Mutating a minibinder against a Bacillales UPF0122 protein

The target was the UPF0122 protein B0W44_07095 from Bacillales.

Target sequence: MLDKTTTFNLLYDFYRPLLKESQRTFMELYYVEDWSLGEIAEHYSISRQAVHDRIKRVEKALIAFESALRLVEKFEQRKKLVRELKQKLRTGTDISQIEQLLDRLLEID

Starting binder sequence: GKKAKDKLINGIDMLLKMLHEFHKELLQKIEKKIEKKGDDDMDDIIEIAEKVIKRAKNKKPLKKMAKFIKDSLKIFSEEEKKKKRKK

A model of the two together, with the target as the first chain:
């Protein structure tokens, strides 16, 4: 199971549009509303194992989307470059270094 | 001075926000194409997403904002050089 704080939130925020509504519902109950596997299983009248298997399948899909599209990784890279840009601006670093970082920011597709 | 530096920082923050919104709009377009096609196969979904992302390479507003930041950097740098020489 994915970490419920940073890892799941980032993957889900980016890739929920690629999931079916039923997949979104299961992930939101488990990760956002903190339902147990048993509670979800009882609600849908299916086994705990079936709930677990469906959640694991969606987790694998989220990871596969990120492996192929890398949108979370690119977002994190952009945030890191923005922090570096701000730091260099505050310390009075050479303007050419700042322009190079800005160009790199746009190159992260 | 300080006003020019704050304007640069705000411009950089705005560029990051524009990049985020650009990707959010791409994901919405992908969602629409997946719904229209009715395909739920993961490899097909990834292929649709890759095609939409590849087609949306026009980043004119982002490049325009970056140019604004670069021009502002040149003005800021010239002002800082004048300050150092007078002191």
């Amino acid at each position: 199971m994915l970490d419920k704080t940073t890892t799941f939130n980032l993957l889900y925020d980016f890739y929920r549009p690629l999931l079916k509504e039923s997949q979104r519902t299961f992930m939101e109950l488990y990760y956002v509303e903190d339902w147990s596997l048993g509670e979800i299983a009882e609600h849908y009248s299916i086994s705990r194992q079936a709930v677990h298997d469906r959640i694991k399948r969606v987790e694998k899909a989220l990871i596969a989307f990120e492996s192929a599209l890398r949108l979370v990784e690119k977002f994190e890279q952009r945030k890191k470059l923005v922090r570096e840009l701000k730091q260099k601006l505050r310390t009075g670093t050479d303007i050419s270094q700042i322009e190079q970082l800005l160009d790199r920011l746009l190159e992260i597709d | 001075g300080k006003k020019a530096k704050d304007k640069l920082i705000n411009g950089i923050d705005m560029l990051l926000k524009m990049l985020h919104e650009f990707h959010k709009e791409l994901l919405q377009k992908i969602e629409k194409k997946i719904e229209k096609k009715g395909d739920d196969d993961m490899d097909d979904i990834i292929e649709i997403a890759e095609k939409v992302i590849k087609r949306a390479k026009n980043k004119k507003p982002l490049k325009k904002m970056a140019k604004f930041i670069k021009d502002s950097l040149k003005i800021f740098s010239e002002e800082e050089k004048k300050k150092k020489r007078k002191k």

Every structure and outcome described here was predicted by a model, and none was measured in an experiment.

The first mutant combined L15Q and L19F in the binder's first helix, where both leucines lay against target L105 and L19 also reached R78. The pair left the binder a weaker one in the prediction, so the starting design remained the incumbent. Q15 had no lasting contact, while F19 met target R78 and D109, and the binder's salt bridges to D103 and D109 disappeared. Taking both leucines away from the hydrophobic L105 may have been the cost.

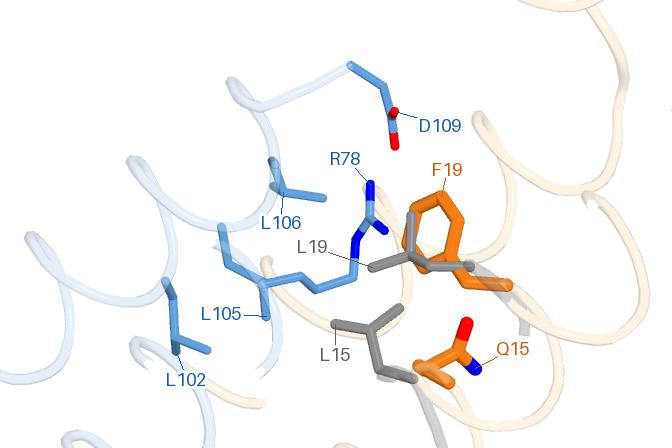
L19F and L15Q near target R78, L102, L105, L106 and D109, with old side chains in gray, new ones in orange and target residues in blue. Each close-up shows one of several predicted models, with close polar atoms joined by dashes; a bond that most other predictions lack is treated as absent in the text.

Next came I45Y in the second helix and S77L in the third. I45 had rested on target L18 and F65, and S77 on I95. Predicted binding went down, and the mutant was dropped. L77 still touched target I95, but Y45 kept only F65, and the salt bridge from binder E31 to target R24 was lost. A bulky ring may have fitted poorly at 45, though either mutation could have been responsible.

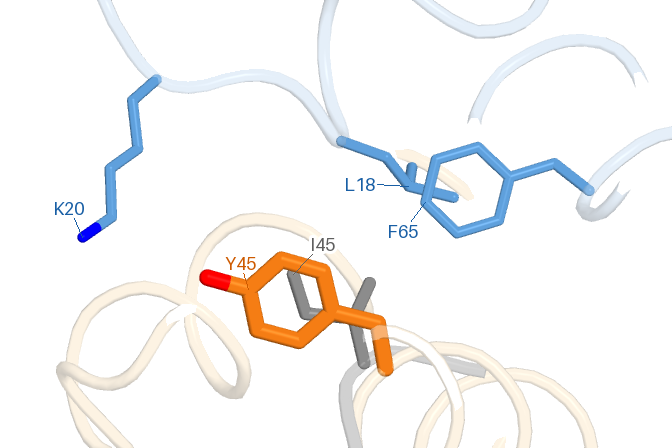
I45Y with target L18, K20 and F65.

E31L and I46V replaced a first-helix glutamate that touched target P17 and paired with R24, and a second-helix isoleucine that sat on F65 and A68. With these mutations, the complex was expected to be less stable, and neither was kept. L31 only grazed target P17 and had no charge to offer R24. The shorter V46 traded A68 for A64, and binder I34 and I45 both let go of target L18, suggesting that the packing had shifted beyond the mutated sites.

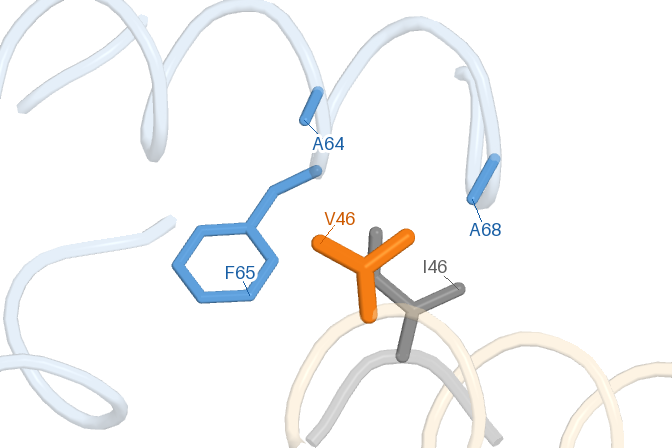
I46V with target A64, F65 and A68.

The next mutant carried L27D and K57E. In the first helix, L27 had nestled against target F14, P17 and L71, while the loop residue K57 only brushed D109. The model rated this binder far less potent than the incumbent, which stayed in place. D27 retained only target P17, and E57 had no regular partner. The aspartate was the likelier culprit, since a charge among hydrophobic side chains gives up water and gets little in return.

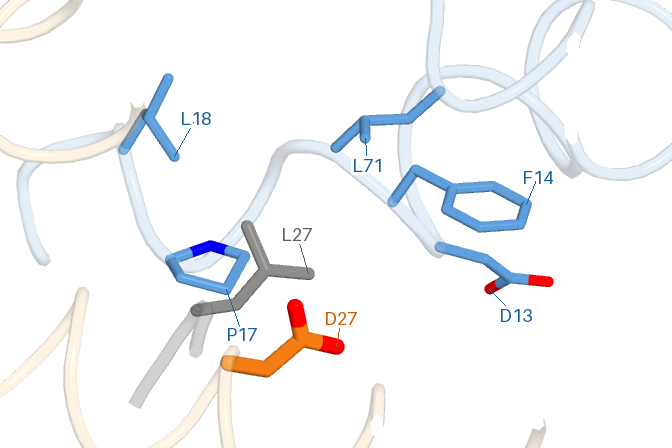
L27D with target D13, F14, P17, L18 and L71.

I9L was then paired with L19F, both in the first helix. I9 had leaned on target K86 and L89, and L19 on R78 and L105. These mutations made for a stronger predicted binder, which became the incumbent. L9 kept the same partners, and F19 held its own while extending to target L106. The larger ring plausibly covered more of this leucine patch. Since L19F had also appeared in the first mutant, suspicion for that loss shifted toward L15Q, although neither test isolated the phenylalanine.

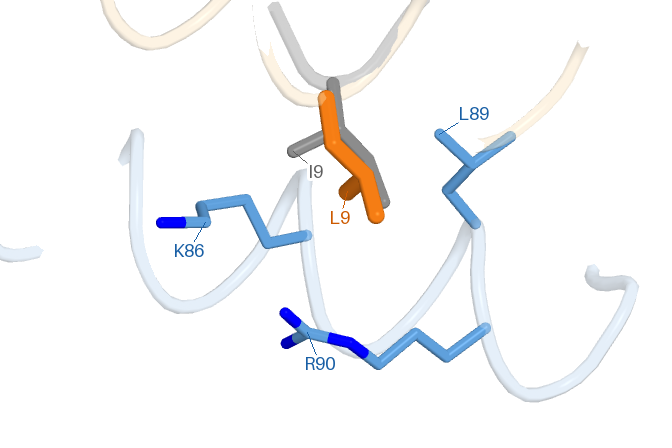
I9L with target K86, L89 and R90.

E31F and K74I removed the binder's glutamate beside target P17 and R24, along with a third-helix lysine that skimmed I95 and E99. Computed binding fell, and both were discarded. F31 lay on target P17 and L18, and I74 found no stable contact. As in the E31L mutant, binder L27 lost target F14, and binder I34 and I45 lost L18. A hydrophobic residue at 31 may have disturbed its neighbors as well as removing the salt bridge.

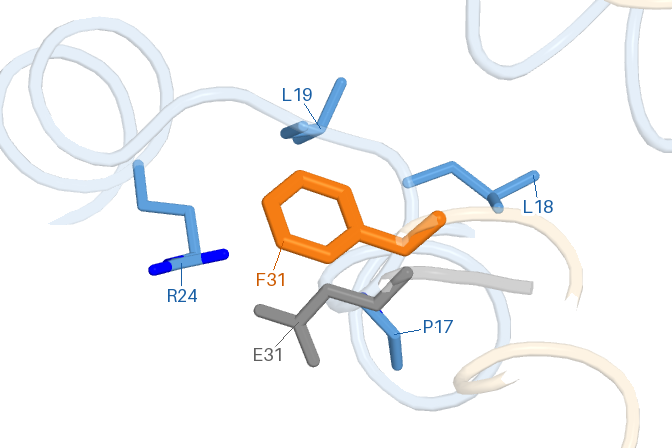
E31F with target P17, L18, L19 and R24.

H20N and I46W came next. H20, in the first helix, had been in light contact with target F14 and F75, and I46 sat on F65 and A68. The modelled complex was much less stable, and the incumbent stood. N20 touched target F75 and W46 spread across A64, F65 and A68, but binder L27 came away from F14 and P17, and the bridge to R24 broke. Tryptophan may have been too large here, propping the surfaces apart, though the loss of the ring at 20 could also have mattered.

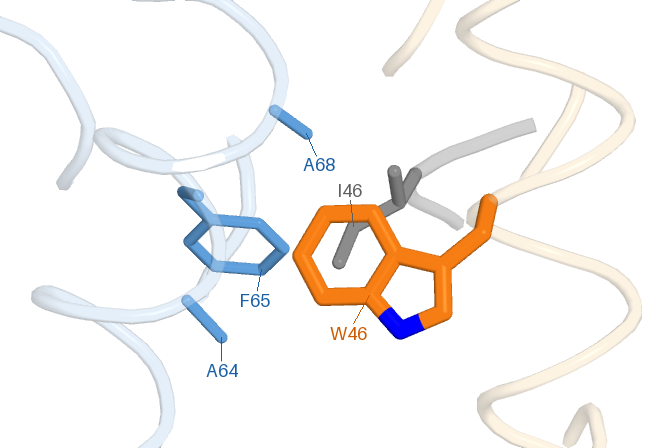
I46W with target A64, F65 and A68.

L27F and I45L changed the binder's leucine on target F14, P17 and L71 and its isoleucine on L18 and F65. The mutant was predicted to bind less potently than the incumbent and was set aside. F27 added target Y15 to the old contacts, but L45 hardly reached its partners, and binder I30 and I53 lost L18 and L69, respectively. The ring at 27 may have gained its extra reach at the expense of nearby packing.

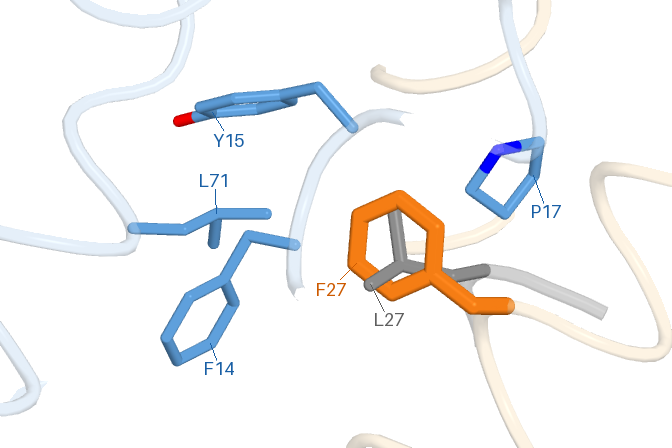
L27F with target F14, Y15, P17 and L71.

The following mutant put glutamines in the second and third helices, with I45Q and L62Q. I45 had packed against target L18 and F65, while L62 only grazed L106. This left a binder predicted to be stronger, and it took over as the incumbent. Q45 and Q62 made only glancing contact with target F65 and L106, respectively. Binder I46 gained A64, but several contacts vanished, including the bridge from binder E31 to target R24. The contacts did not explain the gain, though they suggested that this bridge and a hydrophobic residue at 45 were both dispensable.

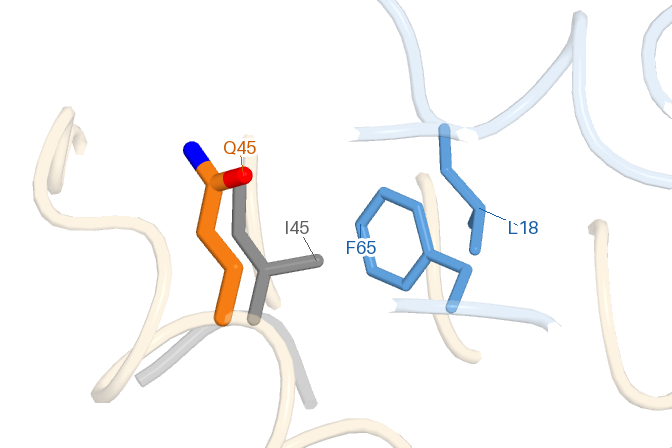
I45Q with target L18 and F65.

I34M and M42K altered a first-helix residue that by now scarcely touched target L18, and a second-helix methionine lying on A61 and F65. Binding dropped in the prediction, so neither was carried forward. M34 settled on target L18, and K42 touched A61, A64 and F65, while binder L27 lost Y15. Lysine's carbon chain can pack much like methionine, but its charged tip probably suited this nonpolar patch poorly.

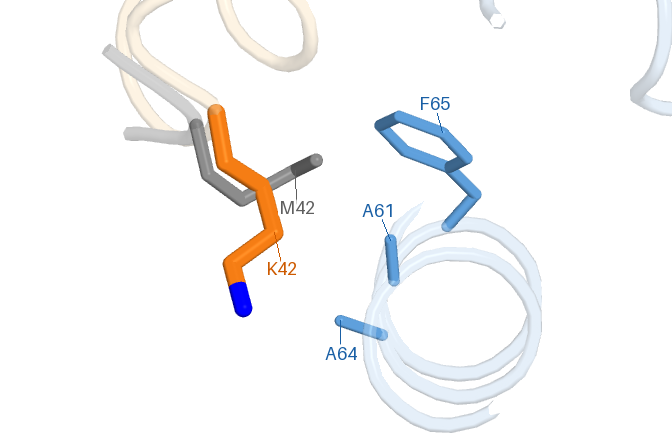
M42K with target A61, A64 and F65.

Then came L16F and I53R. L16, in the first helix, was surrounded by target F75, R78, K79 and V82, and I53, in the second, touched L69. With both in place, the complex was computed to be more stable, giving a new incumbent. F16 kept the same neighbors and may have filled the space among them better. R53 stayed on target L69 and added a hydrogen bond to the backbone of A68. Binder H23, I30 and I34 also gained contacts with target K74, L69 and F65, respectively. Either mutation, or both, could have supplied the benefit.

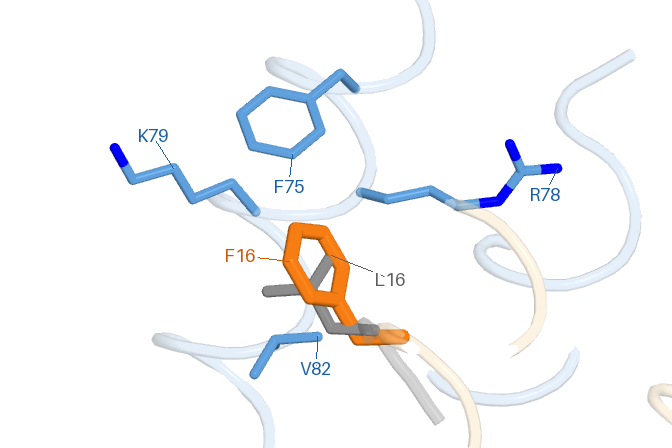
L16F with target F75, R78, K79 and V82.

H23D and K84R replaced a first-helix histidine resting on target L71 and K74, and a third-helix lysine with no regular target contact. The model made the binder about as potent as the incumbent, which was retained. D23 kept target L71 and formed a salt bridge with R78, while R84 stayed clear. The bridge may have been offset elsewhere, as binder F19 lost target L105 and binder K59 came near the similarly charged R78.

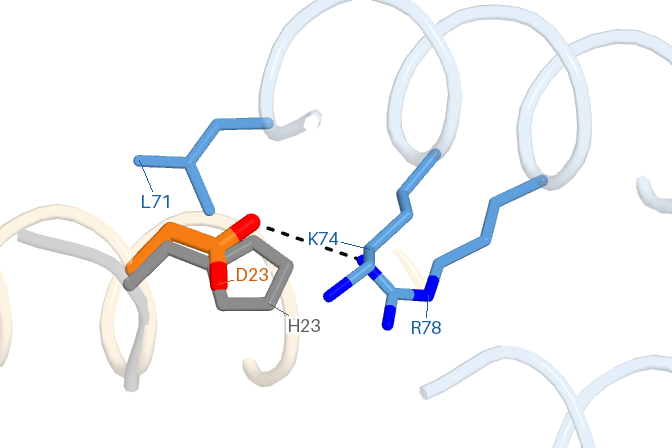
H23D with target L71, K74 and R78.

G38D changed a binder loop residue away from the interface, and M42L changed the methionine on target A61 and F65. They left an about equally good predicted binder and were not adopted. D38 made no lasting contact, and L42 took over the methionine's partners. Set beside the M42K mutant, this suggested that staying nonpolar mattered more at 42 than exact shape.

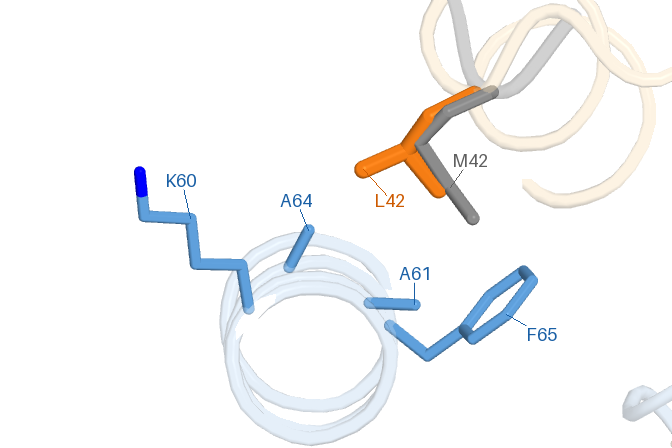
M42L with target K60, A61, A64 and F65.

F16Y and F19L addressed both of the phenylalanines acquired in the first helix. F16 had contacted target F75, R78, K79 and V82, and F19 had covered R78, L105 and L106. Modelled binding went down, and the phenylalanines stayed. Y16 lost target F75 and K79, perhaps because accommodating its hydroxyl moved the ring, and L19 fell short of L106. This was consistent with phenylalanine suiting both sites, without showing which mattered more.

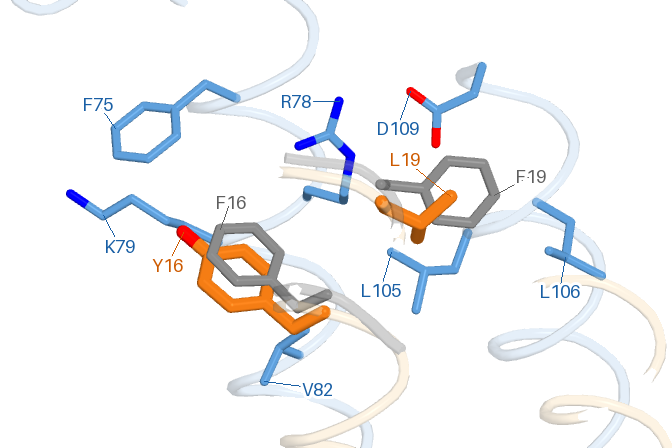
F16Y and F19L with target F75, R78, K79, V82, L105, L106 and D109.

K59L and A66V followed. K59, in a loop, had only brushed target D109, and A66, in the third helix, touched L106. The complex was expected to be about as stable as before, so the incumbent was unchanged. V66 remained on target L106, and L59 skimmed L106 and D109. The added hydrophobic bulk apparently found little more to bury.

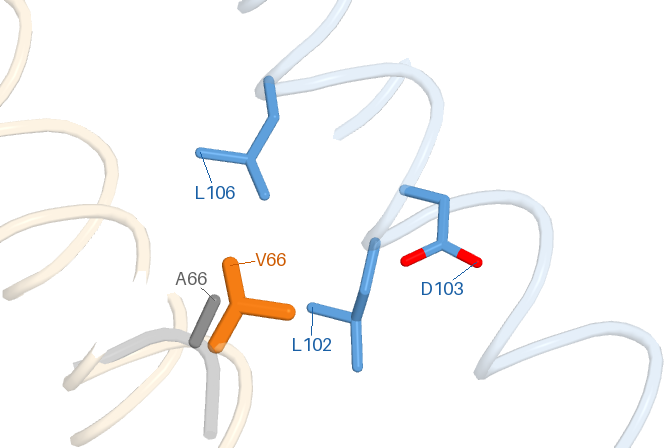
A66V with target L102, D103 and L106.

E50I and K74L swapped out a second-helix glutamate lying on target A68 and the lysine that skimmed I95 and E99. Predicted potency was roughly that of the incumbent, and the pair was left behind. I50 still touched target A68, and L74 only just reached I95. Both positions probably sat at the rim, where a hydrophobic side chain had little to gain.

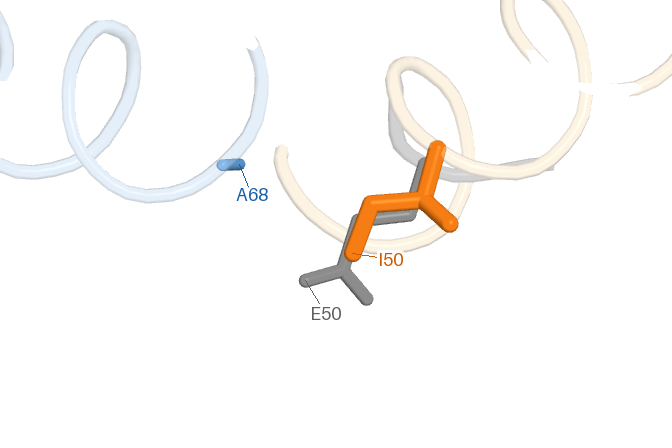
E50I with target A68.

H20Y and E50R changed the binder's histidine, now resting on target F14 and F75, and the glutamate on A68. The result was a similarly good binder by prediction, and the incumbent held. Y20 and R50 kept the old partners, and binder K24 gained a hydrogen bond to the backbone of target D13. Position 20 seemed to accept another ring, and position 50 appeared indifferent to charge.

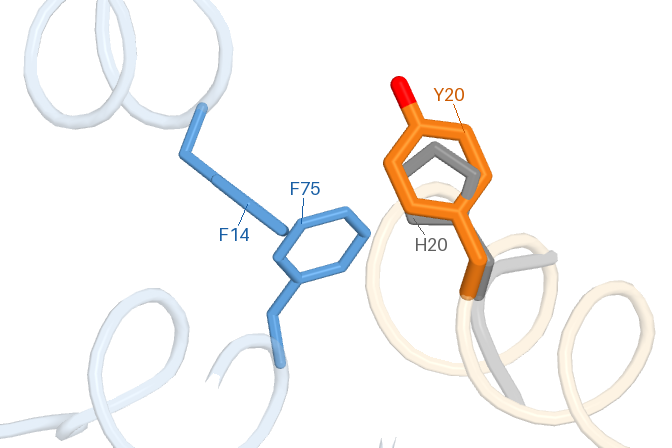
H20Y with target F14 and F75.

The best design overall was therefore the incumbent carrying I9L, L16F, L19F, I45Q, I53R and L62Q. It was predicted to bind far better than the start, with an interface modelled confidently.

Final binder sequence: GKKAKDKLLNGIDMLFKMFHEFHKELLQKIEKKIEKKGDDDMDDQIEIAEKVRKRAKNKKPQKKMAKFIKDSLKIFSEEEKKKKRKK

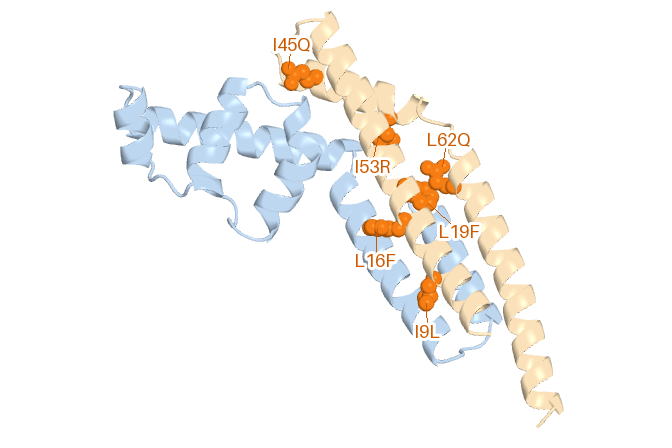
The final complex, with the target in pale blue, the binder in pale orange and the side chains that differ from the start as orange spheres.

The predictions favored a long hydrophobic stripe on the binder's first helix. Binder L8, L9 and I12 covered target V82, L85, K86 and L89, with binder D13 forming a salt bridge to K86. Phenylalanine was preferred at 16, among target F75, R78, K79 and V82, and at 19, reaching L105 and L106 with L15 alongside. A ring at 20 suited target F14 and F75, and leucine at 27 suited Y15, L18 and L71.

On the second helix, the model favored methionine or leucine at 42 and isoleucine at 46, both against target F65. The best design also had glutamine at 45 and an arginine at 53 that reached the backbone of target A68. On the third helix, binder A66, I69 and L73 lay against target L106, L102, I98 and I95, and binder K70 paired with D103.

Because mutations came in pairs, the cautions were inferences too. The predictions argued against glutamine at 15, charges at 27 or 42, tyrosine at 16, asparagine at 20, hydrophobic replacements at 31, and bulky rings at 27, 45 or 46. Mutants with a new salt bridge at 23 or more hydrophobic residues at 50, 59, 66 or 74 brought no predicted gain.